# Fitting a nanobody to a nematode nuclear receptor domain

How does a binder cover oily side chains when charged ones lie right beside them? That is the problem posed by this largely helical site on an NR LBD domain-containing protein from Rhabditida. The binder is a nanobody, numbered sequentially along its chain, as is the target. All structures and outcomes here are model predictions, untested by experiment.

Target: MGREKDVSTRLIRPTIPEFDISRLLLFVERWDPDWEHDASIKIFDEGIAQYMLTDIESHYKYMAALILSKPSLRCRLVDKEPDDILDAEGNRITLVRRFRPAFV

Starting nanobody: QVKLEESGGGSVQTGGSLRLTCAASGRTSRVYTMGWFRQAPGKEREFVSGINLPMGTTGYADSVKGRFTISRDNAKNTVDLQMNSLKPEDTAIYYCAARRKMEIATDPEKYNYWGQGTQVTVSS

The two are predicted to dock like this:
């Protein structure tokens, strides 16, 4: 189990390329207030004041939180950067790598 | 506040199939997990299968993997359990259960709502 941390939603980034709109709307419509503080959203610290989401469920909770204008979330820091994640159907998704220093 | 109604139970021979359905009604907006437990006479209620309704991810007890398939229909608020290759040891009362959390738990004490059960009998 990783540590828990309150993180500004502006510092969290999604790592999957596509979202199922119907599923996203379900997370918004059935938002559980506990998701804001129960550390069920899992992130990896990228070391540049930026955190990547690490699993498919965390992505939907995060995007719903963003739509609902939550300024911060209590998240669980995982120790290992994931290579891939599984979608809801069990297929592997190659993570989107957006990290690039603009001045390097 | 949430009512669960099971249907589809009955008697079959070893090797047969049954399909159980659980319909949820009432205030279902915060029901995130549904699943099936079973209880044979003189035994404790045991986890059979569960499904996370928003994500569609599933869990199965080892004893039923490969034989049972759980599915859901969010529009109808139903969950089905397709039971194939049934064995006499599958004989039990099957209970639908619902949880207000997304994690599929195997501990029946974690479940908030329960149906009344449906009998499944598998004869030799």
């Amino acid at each position: 189990m990783g540590r828990e941390k309150d993180v500004s939603t502006r510092l969290i980034r999604p790592t999957i390329p596509e979202f199922d709109i119907s599923r996203l709307l379900l997370f918004v419509e059935r938002w559980d207030p506990d998701w804001e503080h129960d550390a069920s959203i899992k992130i990896f610290d990228e070391g540049i004041a930026q955190y990547m989401l690490t699993d498919i469920e965390s992505h939907y909770k995060y995007m719903a939180a963003l739509i609902l204008s939550k300024p911060s979330l209590r998240c669980r820091l995982v120790d290992k950067e994931p290579d891939d994640i599984l979608d809801a159907e069990g297929n592997r998704i190659t993570l989107v790598r957006r990290f690039r220093p603009a001045f390097v | 506040q949430v009512k669960l109604e099971e249907s589809g139970g009955g008697s079959v021979q070893t090797g047969g199939s049954l399909r159980l359905t659980c319909a949820a009604s009432g205030r279902t907006s915060r029901v995130y997990t549904m699943g099936w437990f079973r209880q044979a006479p003189g035994k404790e209620r045991e986890f059979v299968s569960g499904i996370n309704l928003p994500m569609g991810t599933t869990g199965y007890a080892d004893s039923v993997k490969g034989r049972f398939t759980i599915s859901r229909d969010n529009a109808k608020n139903t969950v089905d359990l397709q039971m194939n290759s049934l064995k006499p040891e599958d004989t039990a009362i099957y209970y639908c259960a619902a949880r207000r959390k997304m994690e599929i738990a195997t501990d029946p004490e974690k479940y908030n709502y329960w149906g009344q059960g449906t009998q499944v009998t598998v004869s030799s």

The site mixes hydrophobic L26, F27, W35, I56 and Y60 with basic R23 and R30 and acidic D32, D34 and E57. Below, target residues are always labelled as such, and all others belong to the nanobody. Each mutant is made from the best design so far, called the reference, and compared with it.

## 1. Positions 100 and 102

In CDR3, we replace R with K at position 100 and M with F at 102. R100 grazes target D32, while M102 packs against target F27, W35 and E57. Carrying both replacements, the predicted complex appears less stable than the reference, which we keep. No reliable pose emerges. A rigid ring may fit poorly where methionine can bend, but K100 could also be responsible.

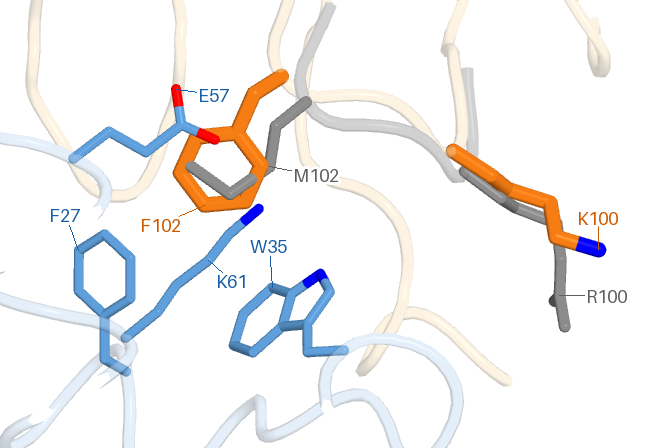
M102F and R100K near target F27, W35, E57 and K61, with old side chains gray, new ones orange and target residues blue. These views use one predicted model apiece and draw its polar contacts as dashes; the text counts only contacts that most of the models share.

## 2. Positions 30, 32 and 57

The replacements are R to K at position 30 and Y to H at 32 in CDR1, and T to R at 57 in CDR2. R30 forms a salt bridge with target D32. Y32 packs on target D32 and W35 and hydrogen-bonds to the backbone of target R30, while T57 skims target A88.

The mutant shows improved predicted binding and becomes the reference. K30 gives up the salt bridge, and R57 makes only light contact. H32 keeps the tyrosine's contacts and adds packing on target R30, which the backbones of T28 and V31 now hydrogen-bond. Closer seating of CDR1 may explain the gain, though no single replacement can be credited.

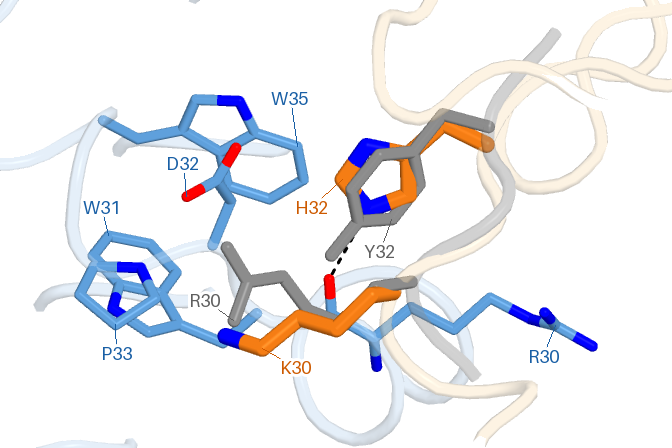
Y32H and R30K beside target R30, W31, D32, P33 and W35.

## 3. Position 55

We change M to L at position 55 in CDR2, where methionine packs against target R23, F27, I56, Y60 and A88. Predicted binding strength seems level with the reference, so M55 stays. Leucine reproduces those contacts and the backbone hydrogen bond to target R23, suggesting that a similarly sized hydrophobic group suffices.

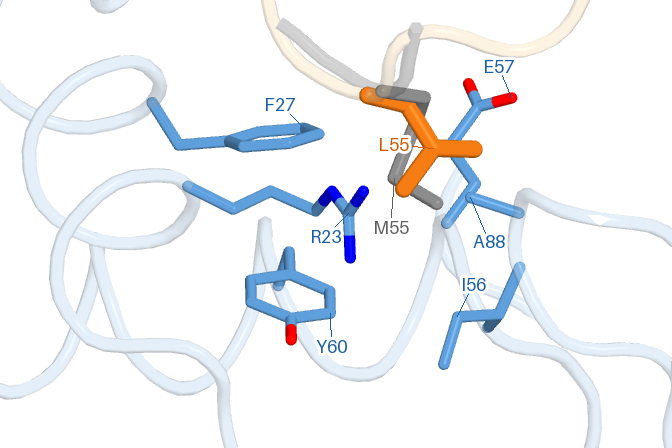
M55L among target R23, F27, I56, E57, Y60 and A88.

## 4. Positions 29 and 55

Here we change S to V at position 29 in CDR1 and M to D at 55. S29 brushes target E29 and R30, and M55 occupies its largely hydrophobic patch. The predicted interaction is greatly weakened, and we discard the mutant. It has no dependable pose. Burying a carboxylate among nonpolar groups is probably costly, although valine's share is unknown.

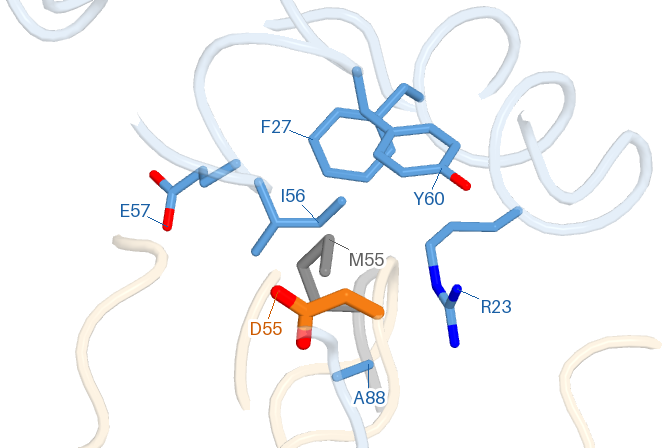
M55D, laid onto the earlier design's pose, with target R23, F27, I56, E57, Y60 and A88.

## 5. Positions 29 and 55

The same residues, with the same starting contacts, now change from S to K at position 29 and M to W at 55. The modelled complex appears less stable, so the reference stands. K29 remains peripheral. W55 keeps methionine's contacts and also reaches target E57 and D87, while N52 gains a hydrogen bond to target E57. These added contacts do not explain the loss, though the bulky indole may strain the fit.

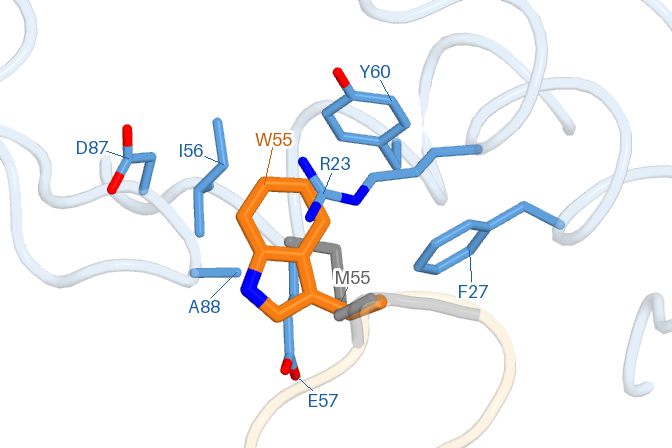
M55W among target R23, F27, I56, E57, Y60, D87 and A88.

## 6. Position 54

We replace P with Y at position 54 in CDR2, where proline packs only on target F27. This mutant shows improved predicted binding and is our new reference.

Y54 packs against target L26, F27, R30 and W35 and hydrogen-bonds to the backbone of target R30, while its own backbone bonds to target R23. V31 and H32 lose their bonds to target R30, but K30 gains salt bridges to target D32 and D34. The ring probably covers hydrophobic surface that proline cannot reach.

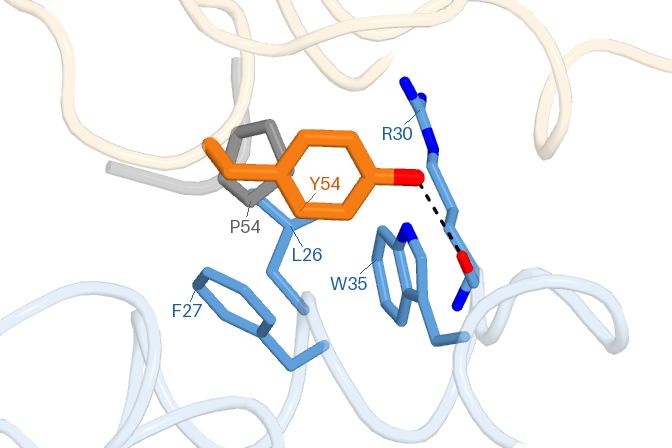
P54Y against target L26, F27, R30 and W35.

## 7. Positions 32 and 102

Next come H to L at position 32 and M to H at 102. H32 hydrogen-bonds to target D32, and both old residues pack on target W35. Predicted binding strength seems far lower than for the reference, which we retain. No pose is trustworthy. Leucine cannot supply the side-chain hydrogen bond, and histidine brings polarity to an aromatic patch, so either could be at fault.

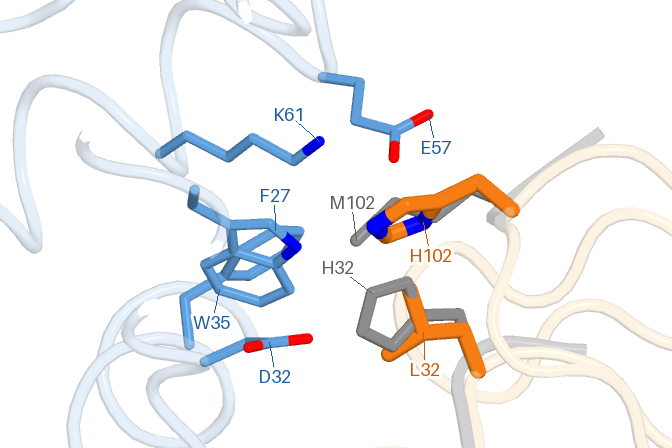
M102H and H32L near target F27, D32, W35, E57 and K61.

## 8. Positions 28 and 53

We change T to M at position 28 in CDR1 and L to I at 53 in CDR2. T28 has no consistent target contact, and L53 just reaches target L26. The predicted interaction is strengthened, and both replacements enter the reference.

M28 packs on target R30, whose hydrocarbon stem plausibly suits methionine. I53 only skims target L26 and R30. The gain comes despite framework R72 lying near the like charge of target R23.

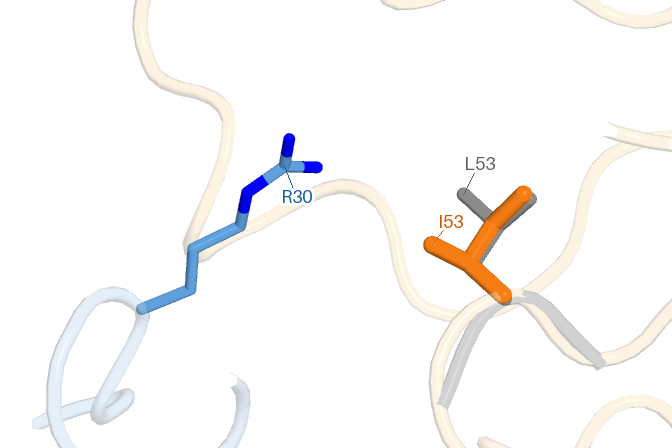
L53I beside target R30.

## 9. Positions 32, 53 and 54

This mutant has H to W at position 32, I to Y at 53 and Y to Q at 54. H32 bonds to target D32, I53 is marginal, and Y54 covers target L26, F27, R30 and W35. The computed complex appears much less stable and is set aside. Without a reliable pose, we can only suspect lost ring packing at 54 or crowding by the larger neighbours.

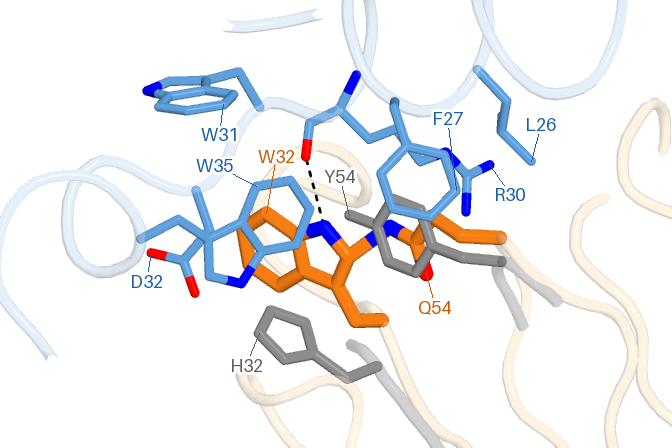
Y54Q and H32W near target L26, F27, R30, W31, D32 and W35.

## 10. Positions 32, 53 and 100

The replacements are H to R at position 32, I to F at 53 and R to K at 100. H32 contacts target D32 and W35, I53 skims target L26 and R30, and R100 grazes target D34. The mutant shows sharply reduced predicted binding, leaving the reference unchanged.

R32 forms a salt bridge with target D32 but no longer packs on target W35, while F53 and K100 stay peripheral. M28 and S29 lose their packing on target R30. The new charge pair seemingly cannot offset a disturbed CDR1.

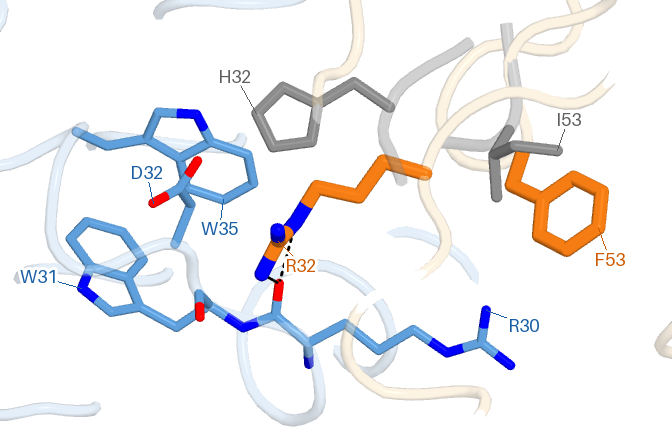
H32R and I53F near target R30, W31, D32 and W35.

## 11. Position 53

We revert I to L at position 53, which lightly touches target L26 and R30. Predicted binding strength seems level with the reference, so I53 stays. Leucine grazes only target L26. Since reversal makes little difference, the gain in mutant 8 probably comes from M28.

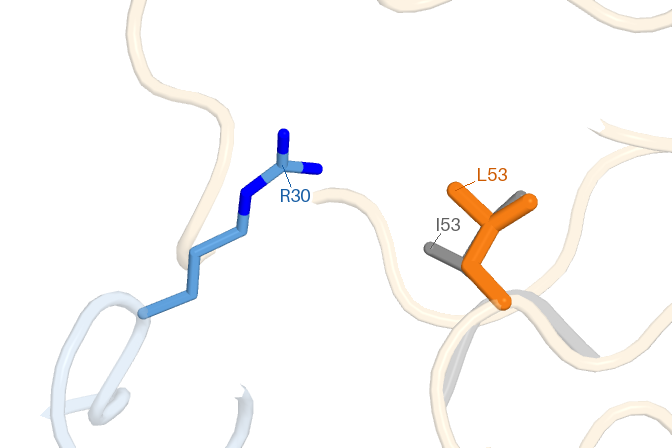
I53L beside target R30.

## 12. Positions 29 and 54

We change S to N at position 29 and Y to A at 54. Both old residues pack on target R30, and Y54 also on target L26, F27 and W35. The predicted interaction is weakened, and we keep the reference. N29 adds a hydrogen bond to the backbone of target W31, but A54 packs only on target F27, and M102 loses target W35. The missing ring is the likelier cause.

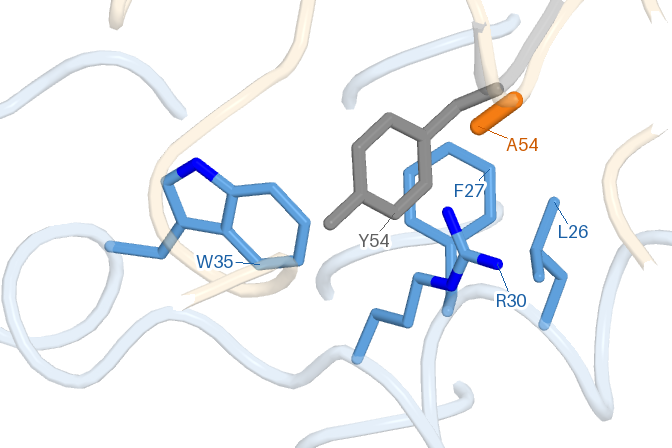
Y54A with target L26, F27, R30 and W35.

## 13. Positions 54 and 100

Now we change Y to V at position 54 and R to H at 100, replacing the ring over the hydrophobic patch and a light contact with target D34. The modelled complex appears far less stable, so neither is kept. V54 packs on target L26 and F27 but misses target R30 and W35, and K30 loses its salt bridge to target D32. Valine may be too short, though H100 could contribute.

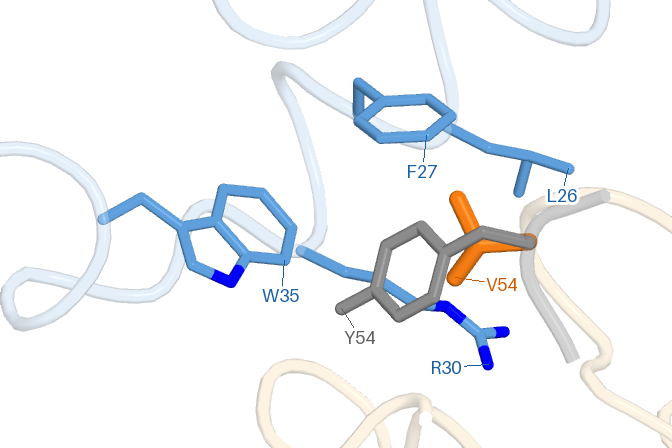
Y54V with target L26, F27, R30 and W35.

## 14. Positions 30 and 54

We replace K with R at position 30 and Y with F at 54. K30 pairs with target D32 and D34, and Y54 both packs and bonds to the backbone of target R30. Predicted binding is essentially unchanged, and the reference stands.

F54 loses that bond but keeps the packing, suggesting that the ring matters more than the hydroxyl. The new arginine only grazes target D32, which pairs with R100 instead.

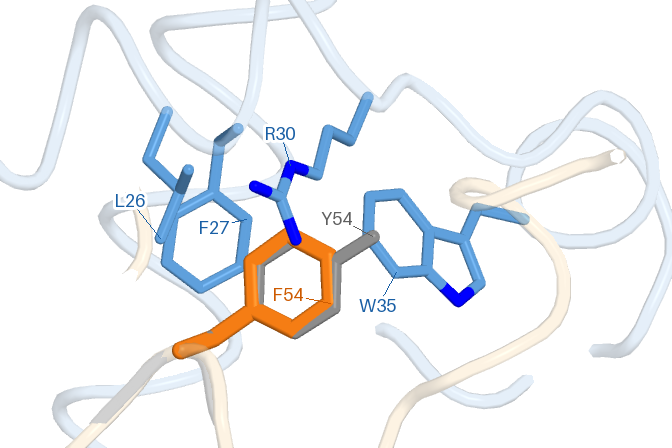
Y54F against target L26, F27, R30 and W35.

## 15. Position 54

The sole replacement is Y to D at position 54, whose ring meets target L26, F27, R30 and W35. Predicted binding strength seems much lower, and tyrosine stays. D54 packs only on target F27, and M28, S29 and K30 lose packing too. Despite the nearby target arginines, a small charged group apparently cannot replace a broad nonpolar face.

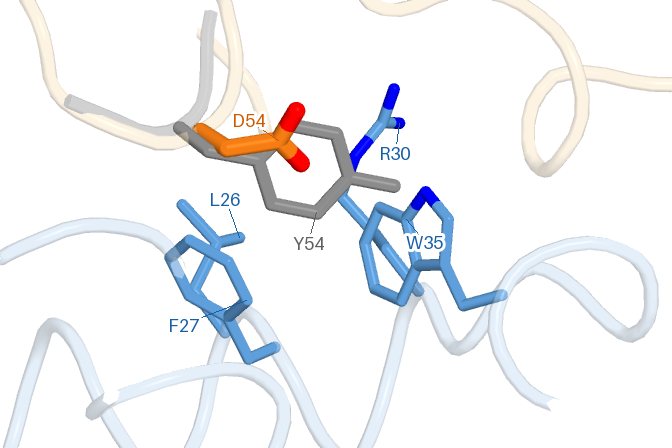
Y54D with target L26, F27, R30 and W35.

## 16. Position 29

We change S to R at position 29, which packs on target R30. The predicted interaction is preserved, and we retain serine. R29 also reaches target P33, and M102 adds target K61, without evident benefit. This tolerance of a long basic residue suggests that W55 is the greater liability in mutant 5.

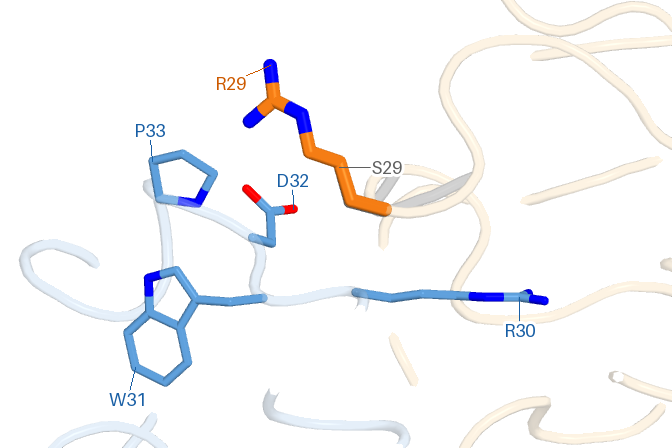
S29R near target R30, W31, D32 and P33.

## 17. Position 30

We change K to R at position 30 alone, where lysine pairs with target D32 and D34. The predicted complex appears as stable as the reference, so lysine stays. Those salt bridges disappear, but R100 again pairs with target D32, which may compensate.

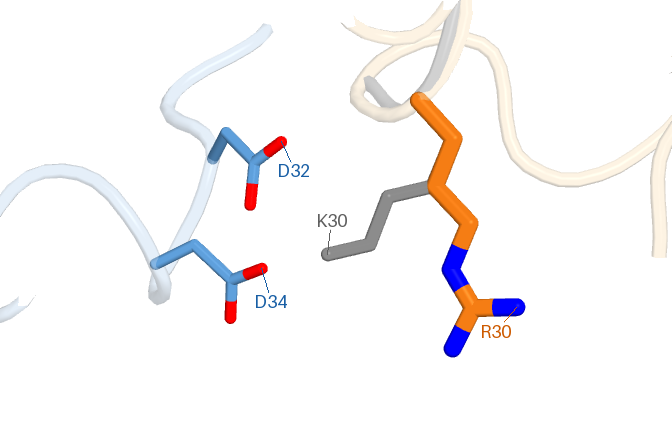
K30R beside target D32 and D34.

## What this target wants from a binder

The best design is mutant 8, which carries M28, K30, H32, I53, Y54 and R57. Its interface is modelled with confidence, and its predicted binding is far better than the starting nanobody's.

Final nanobody: QVKLEESGGGSVQTGGSLRLTCAASGRMSKVHTMGWFRQAPGKEREFVSGINIYMGRTGYADSVKGRFTISRDNAKNTVDLQMNSLKPEDTAIYYCAARRKMEIATDPEKYNYWGQGTQVTVSS

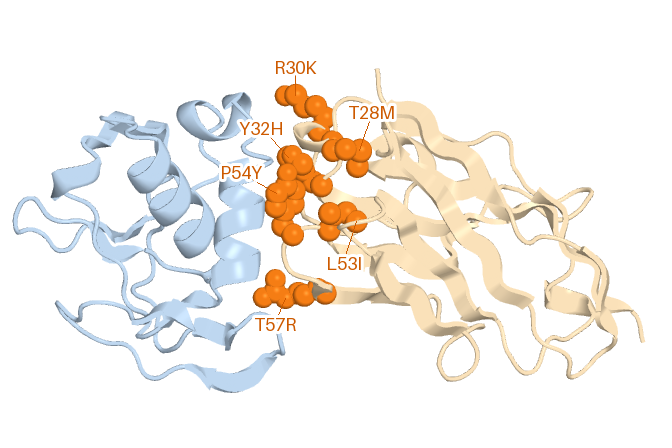
The final complex, with the target pale blue, the binder pale orange and side chains that differ from the start as orange spheres.

The predictions favor an aromatic ring, Y or F, at position 54 to cover target L26, F27, R30 and W35. They favor a medium-sized hydrophobic residue, M or L, at 55 against target F27, I56 and Y60, and methionine at 28 against target R30. Histidine at 32 and methionine at 102, both on target W35, are worth keeping, although neither position is tested alone. A basic residue at 30 or 100 can pair with target D32, while 29 accepts S or R and 53 accepts I or L.

The predictions argue against aspartate at 54 and, less directly, against small side chains there or charge and extra bulk at 55. Added hydrogen bonds and salt bridges do not appear to make up for lost hydrophobic packing.